Researcher: The target is a BED-type domain-containing protein from Agaricales: MQGIQYRFPSDKFEVALRKVTANSDPEWRIKCLDCPGKLFKPGPGETLSNFEVHLRNKTHRRVVEKRVAATSSGS

The starting binder is a nanobody: QVQLQESGGGLVQAGGSLRLSCAASGSGFIPMLMGWYRQAPGKQRELVAHSSTTGTTNYADSVKGRFTISRDNAKNTVYLQMNSLKPEDTAVYYCNAVALTPDMRLREYWGQGTQVTVSS

Computed backbone of the complex, before any changes:
């Protein structure tokens, strides 16, 4: 039921509309809220496969762990 | 399975206002992007507005300054406040959601549409 939230419960992300043209064909991107400046395209079949590679990345995991530790300690 | 239920459409005079609502219901999904498209007879469906879970918004140029999208994440509901309505805003307005399903896919969902008619 809570697929990605269960597997990555501490991660924060959103889907954003990126307006690349003035036409009616908007593009969706996945935005990591812990790693600003990076937008990820959906993988084949509108999957999160590209974004999931990012979620498993050691640098990203460190950023998330620092945030969670700071939040848990009340800082 | 996801269901989108629109409400708030109707007939209004030019210069008037309407507020559209759309509630998403279902299990096993996370609505990530919610918003509105519209389609007038004989025209292609066009984006009106979208709002992300953090409140980042995008509007069509033709509605900027007149329409405001807002969102209640706790209720999975999106609202469109339409002010200074013009006859050219006449269209069927469709709720749209891009949601993450349990299989790690983004899926796009559409409501049945609600008619907005702006008389001159």
């Amino acid at each position: 039921m809570q697929g990605i939230q269960y597997r990555f419960p501490s991660d924060k992300f959103e889907v954003a509309l990126r307006k690349v043209t003035a036409n009616s064909d908007p593009e969706w991107r996945i935005k990591c809220l812990d790693c600003p400046g990076k937008l990820f395209k959906p993988g084949p079949g509108e999957t999160l496969s590209n974004f999931e590679v990012h979620l498993r990345n050691k640098t990203h995991r460190r950023v998330v762990e620092k945030r969670v530790a700071a939040t848990s300690s009340g800082s | 399975q996801v269901q989108l239920q629109e409400s708030g459409g109707g007939l209004v005079q030019a210069g008037g206002s309407l507020r559209l609502s759309c509630a998403a219901s279902g299990s096993g999904f996370i609505p990530m992007l919610m918003g509105w498209y519209r389609q007038a007879p004989g025209k292609q469906r066009e984006l009106v507005a979208h709002s992300s879970t953090t409140g980042t918004t995008n509007y069509a140029d033709s509605v900027k300054g007149r329409f405001t999208i807002s969102r209640d994440n706790a209720k999975n509901t999106v609202y469109l406040q339409m002010n200074s309505l013009k006859p050219e805003d006449t269209a069927v307005y469709y709720c749209n959601a891009v949601a993450l399903t349990p299989d790690m896919r983004l899926r796009e969902y559409w409501g049945q549409g609600t008619q907005v008619t702006v008389s001159s």

Where do they meet?

Modeller: With each chain numbered sequentially, the binder's CDR1 lies against target Gln5, Phe13 to Val15, and Leu17. CDR2 hydrogen-bonds to target Glu14, while CDR3 covers target Trp28 and pairs with the backbone of Glu46 and Leu48. All structures and outcomes here are computed, with no laboratory measurement.

Researcher: Should I prioritize T56N?

Modeller: There is no particular reason to; predicted binding is about the same. In CDR2, Thr56 grazes target Glu14 and asparagine hydrogen-bonds to it, perhaps redundantly, since binder Ser52 and Thr54 already do. Thr56 stays.

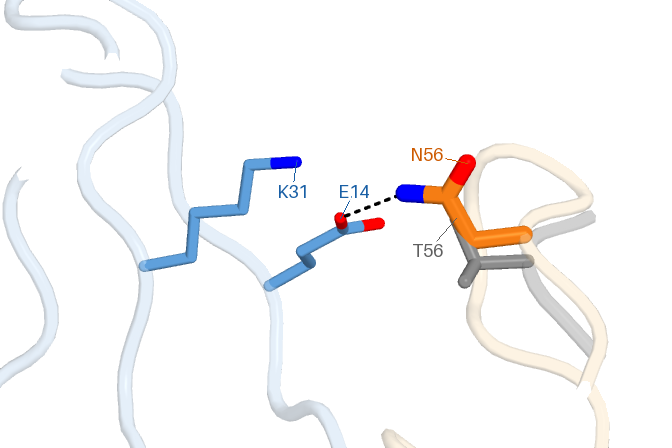
T56N beside target Glu14 and Lys31, with the old side chain gray, the new orange and target residues blue. Only one of the repeated predictions is pictured each time, with dashes for its possible hydrogen bonds; the discussion ignores those that don't recur across predictions.

Researcher: Does G28A/T54K/L100A outperform the working design?

Modeller: No, it is predicted to underperform. Binder Gly28 skims target Met1, Thr54 hydrogen-bonds to Glu14, and Leu100 rests against Phe13 and Leu48. The mutant has no reliable placement, so its contacts are unknown.

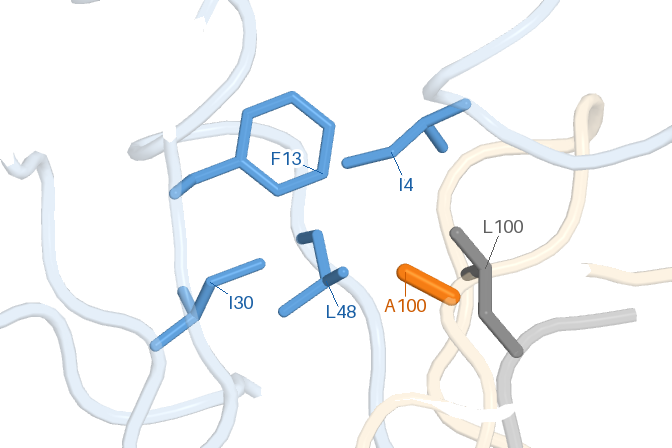
L100A with target Ile4, Phe13 and Leu48.

Researcher: Is S27I/M32F/V98D/L106F expected to keep, gain or lose binding?

Modeller: It is likely to lose binding, and its position is uncertain. Binder Ser27 has no steady contact, but Met32 and Leu106 meet target Val15, and Val98 meets Trp28. Larger rings may crowd this nonpolar patch, and burying aspartate is usually costly.

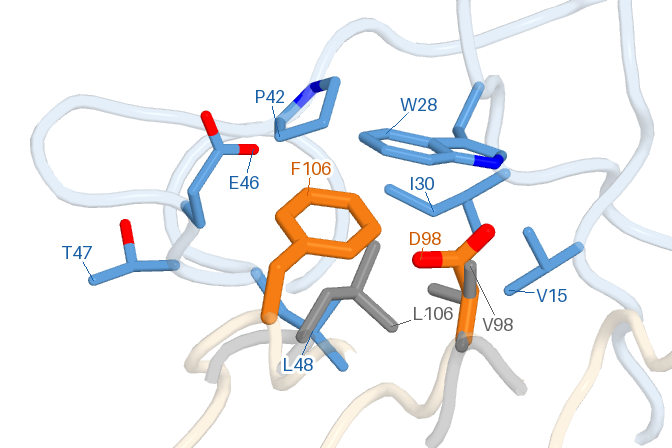
L106F/V98D laid onto the earlier design's pose, near target Val15, Trp28 and Leu48.

Researcher: How does H50Y/L100D affect the bound state?

Modeller: It is predicted to stabilise it, so both substitutions carry forward. In CDR3, Asp100 trades leucine's contacts with target Phe13 and Leu48 for Gly3 and Ile4, hydrogen-bonding to the Ile4 and Gln5 backbone. Binder Tyr50 touches target Leu17 less than histidine does. The new bonds may explain the gain, though neither substitution is isolated.

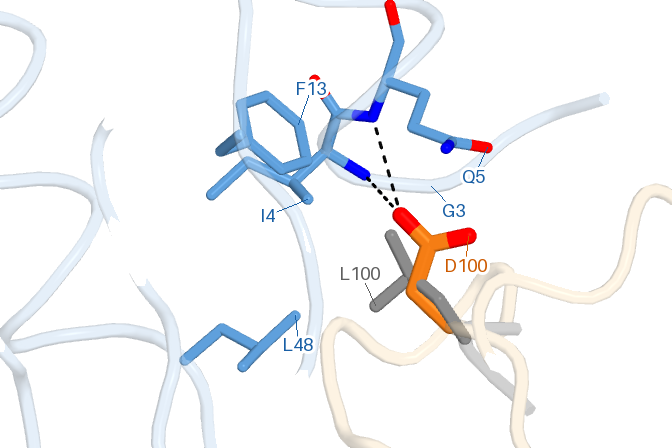
L100D with target Gly3, Ile4 and Gln5.

Researcher: Consider L33K/P102T/R107K. Does it raise, lower or preserve binding?

Modeller: It sharply lowers predicted binding, leaving no trustworthy complex. Binder Pro102 and Arg107 only brush the target, whereas Leu33 in CDR1 sits against target Val15, plausibly a poor place for a charge.

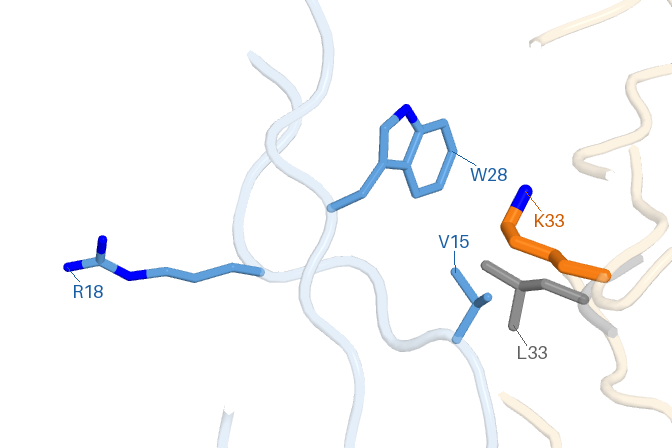
L33K with target Val15, Arg18 and Trp28.

Researcher: With G28S/I30E/S52N, does the binder become less sticky?

Modeller: No, it is modelled as stickier and becomes the working design. Binder Ser28, like glycine, grazes target Met1. Glu30 turns a faint contact with target Gln5 into a backbone hydrogen bond, and Asn52 keeps serine's bond to target Glu14 while adding packing. Binder Asp100 also settles against Gln5. The credit may be shared.

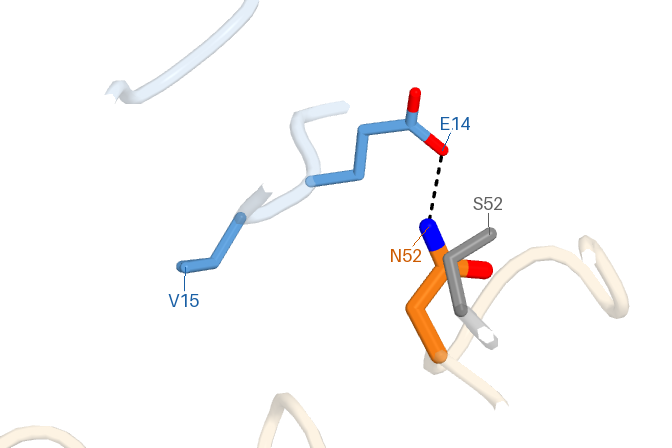
S52N with target Glu14 and Val15.

Researcher: Should I prioritize L33I/T101N/M104H/L106I?

Modeller: No, predicted binding falls steeply, with no dependable placement. Binder Thr101 is peripheral, but Leu33 covers target Val15 and Leu17, while Met104 and Leu106 pair with the target backbone at Leu48 and Glu46. Altered branching or a polar ring may spoil that fit.

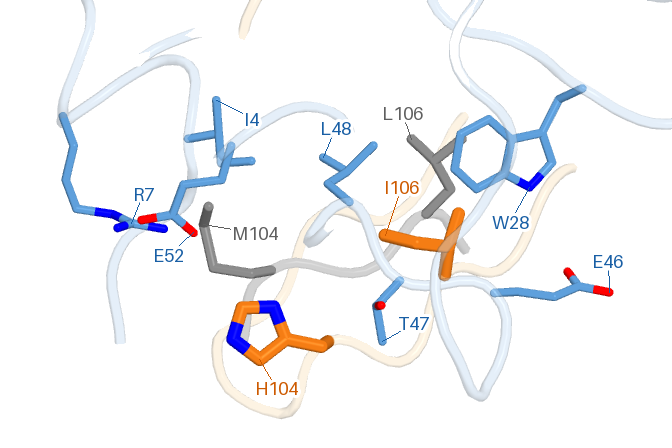
L106I/M104H with target Trp28, Glu46 and Leu48.

Researcher: Does M32Q/D100L/E108S outperform the working design?

Modeller: No, it is predicted to do far worse, and its geometry is unresolved. Binder Met32 lies against target Gln5, Phe13 and Val15, and Glu108 against Trp28. Leucine cannot reproduce Asp100's side-chain hydrogen bonding, but any of the three could contribute.

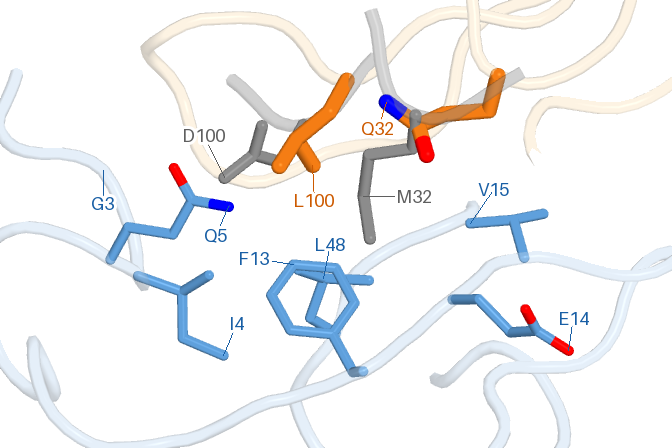
D100L/M32Q with target Ile4, Gln5, Phe13 and Val15.

Researcher: Would S27A/F29W/T53A/R105I keep, gain or lose binding?

Modeller: It is expected to lose much of it, with no clear docking. Of these binder residues, only Arg105 is firmly engaged, bonding to the target's Gly45 backbone and lying along Glu46 and Thr47. Isoleucine lacks its reach and side-chain donors, which may matter.

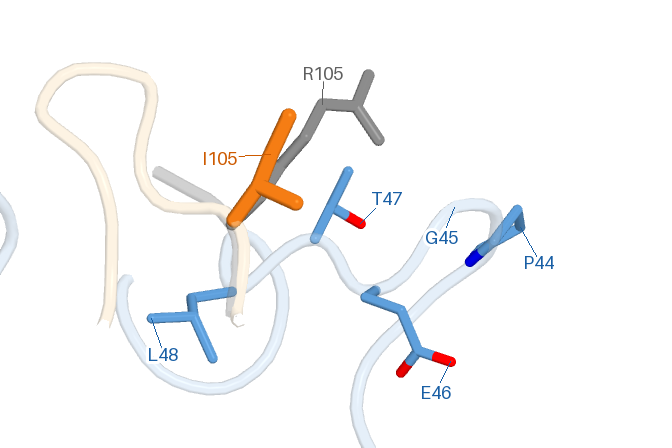
R105I with target Gly45, Glu46 and Thr47.

Researcher: What does T54Y/D100Y/M104Y/R107T do to the bound state?

Modeller: It strongly destabilises the modelled complex, leaving the new contacts unknown. Binder Arg107 merely skims target Trp28, but the tyrosines replace residues fitted against target Glu14, Gly3 to Gln5, and Arg7. Their rings may be too bulky.

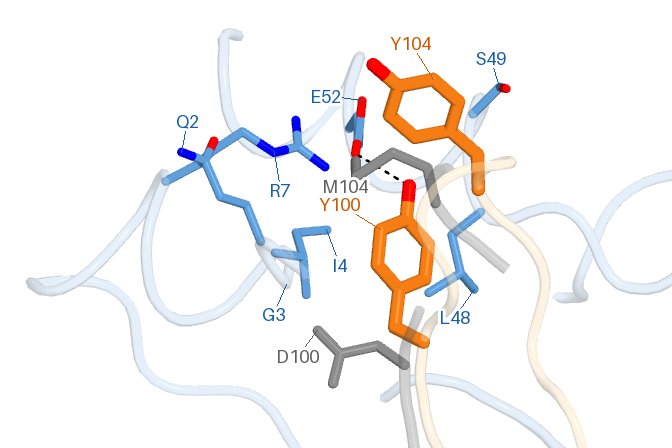
D100Y/M104Y with target Gly3, Ile4, Arg7 and Glu52.

Researcher: Does L33V/L106Y raise, lower or preserve binding?

Modeller: It greatly lowers predicted binding, and no reliable arrangement emerges. Binder Leu33 reaches target Val15 and Leu17, while Leu106 nestles among target Val15, Trp28, Ile30 and Leu48. Valine may be too short, or tyrosine too large.

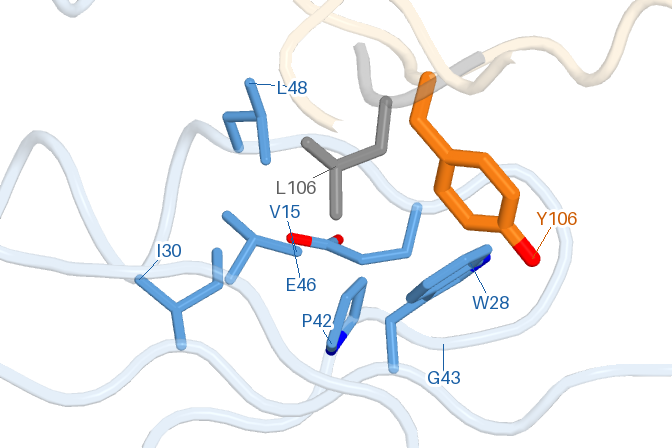
L106Y with target Val15, Trp28, Ile30 and Leu48.

Researcher: Does V98L make the binder less sticky?

Modeller: No, it is predicted to be far stickier, and is kept. This CDR3 position still meets target Trp28, and the longer leucine may fill the space better. Binder Leu33 gains target Ala16, and in the framework Tyr37 meets target Pro26 while Arg45 forms a salt bridge with Asp25. Binder Glu30 and Asp100 lose some contact with target Gln5, and Glu108 leaves Trp28, suggesting the binder reseats.

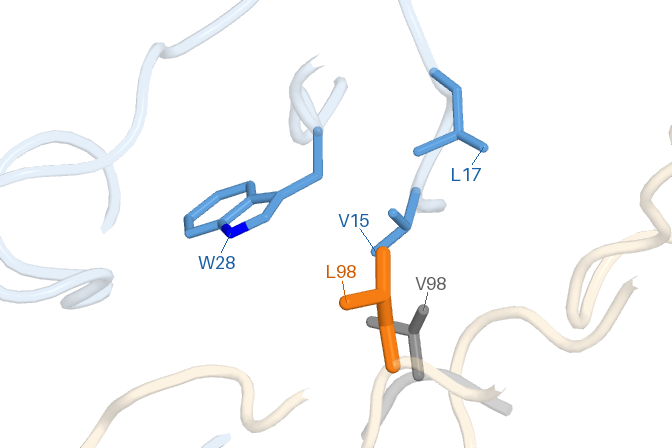
V98L with target Val15, Leu17 and Trp28.

Researcher: Should I prioritize M32E/D100L?

Modeller: No, computed binding drops sharply. Binder Glu32 keeps methionine's contacts with target Phe13 and Val15 and bonds to Gln5. Leu100 exchanges aspartate's bonds for one backbone bond and broad nonpolar packing. However, binder Leu33 loses target Ala16 and Leu17, and the Arg45 salt bridge breaks, perhaps outweighing the gains.

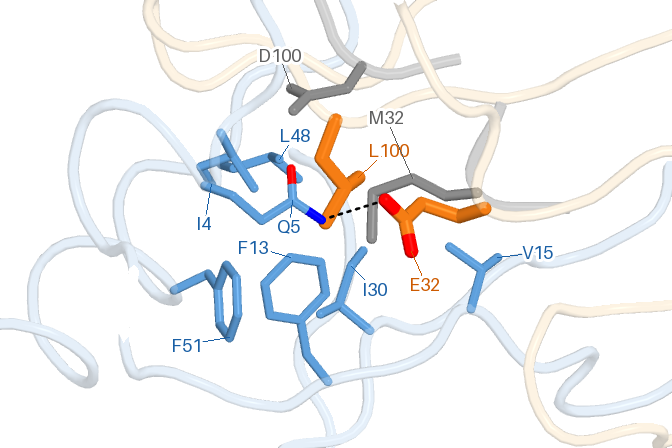
D100L/M32E with target Ile4, Gln5, Phe13 and Val15.

Researcher: Does T56A/D100Y/P102N outperform the working design?

Modeller: No, it is predicted to fall far behind and cannot be placed reliably. Binder Thr56 now bonds to target Glu14, Asp100 to the Ile4 and Gln5 backbone, and Pro102's backbone to Arg7. Losing polar contacts or proline's rigidity could be responsible.

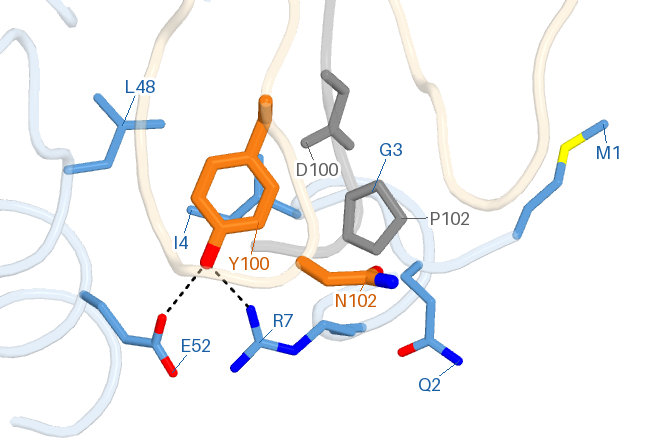
D100Y/P102N with target Gln2, Ile4 and Arg7.

Researcher: Is M32E/Y50W/D100L/E108S expected to keep, gain or lose binding?

Modeller: It is likely to gain binding, and all four carry forward. Binder Glu32 leaves target Phe13 and bonds to the Ile4 backbone, apparently taking over from Asp100, while Leu100 sits against target Ile4 and Leu48. Trp50 retains target Ala16 and Leu17 but loses tyrosine's hydrogen bond, and position 108 stays unengaged. Binder Ser28 and Glu30 gain bonds to the target's Met1 and Gly3 backbone.

Since M32E/D100L alone is much worse, Y50W, E108S or both reverse the outcome. Their own contacts do not explain how.

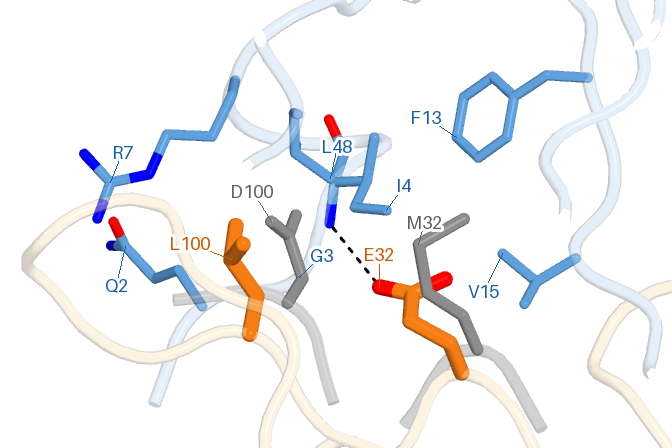
D100L/M32E with target Gly3, Ile4, Val15 and Leu48.

Researcher: How does Y109I affect the bound state?

Modeller: Its predicted stability is essentially unaltered, so Tyr109 stays. Isoleucine gives up this CDR3 position's contact with target Met1, and binder Glu30 loses its bond to Gly3, suggesting both are dispensable.

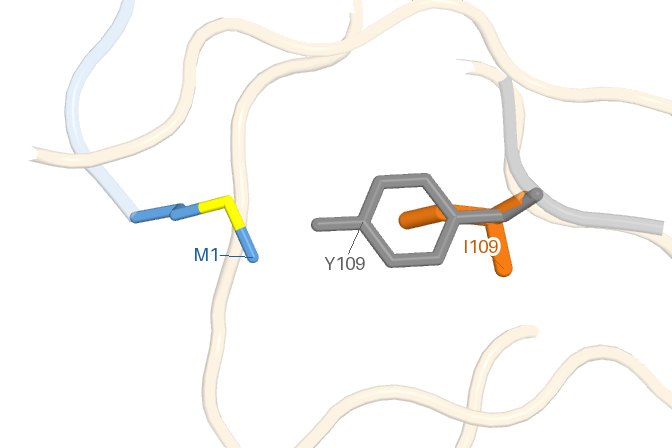
Y109I with target Met1.

Researcher: Which design is best overall?

Modeller: G28S/I30E/M32E/H50W/S52N/V98L/E108S, with position 100 back at leucine. It has a confidently modelled interface and far better predicted binding than the start: QVQLQESGGGLVQAGGSLRLSCAASGSSFEPELMGWYRQAPGKQRELVAWSNTTGTTNYADSVKGRFTISRDNAKNTVYLQMNSLKPEDTAVYYCNALALTPDMRLRSYWGQGTQVTVSS

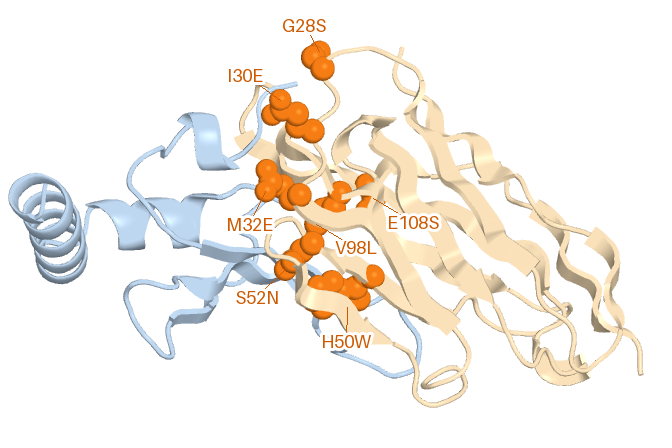
The final complex, with the target pale blue, the binder pale orange and side chains differing from the start as orange spheres.

Researcher: What does this target want from a binder?

Modeller: The predictions most clearly favor leucine at binder position 98, against target Trp28. They also favor keeping nonpolar Leu33, Met104 and Leu106, with Arg105 beside the target's Gly45 loop, and small hydrogen-bonding residues at 52, 54 and 56 around target Glu14. The target backbone near Ile4 appears to suit an acidic partner: binder Asp100, or Glu32 with Leu100 when Trp50 and Ser108 accompany them.

They disfavor charge at binder positions 33 and 98, and aromatic rings at 100, 104 and 106, though these warnings all come from mutants with several substitutions.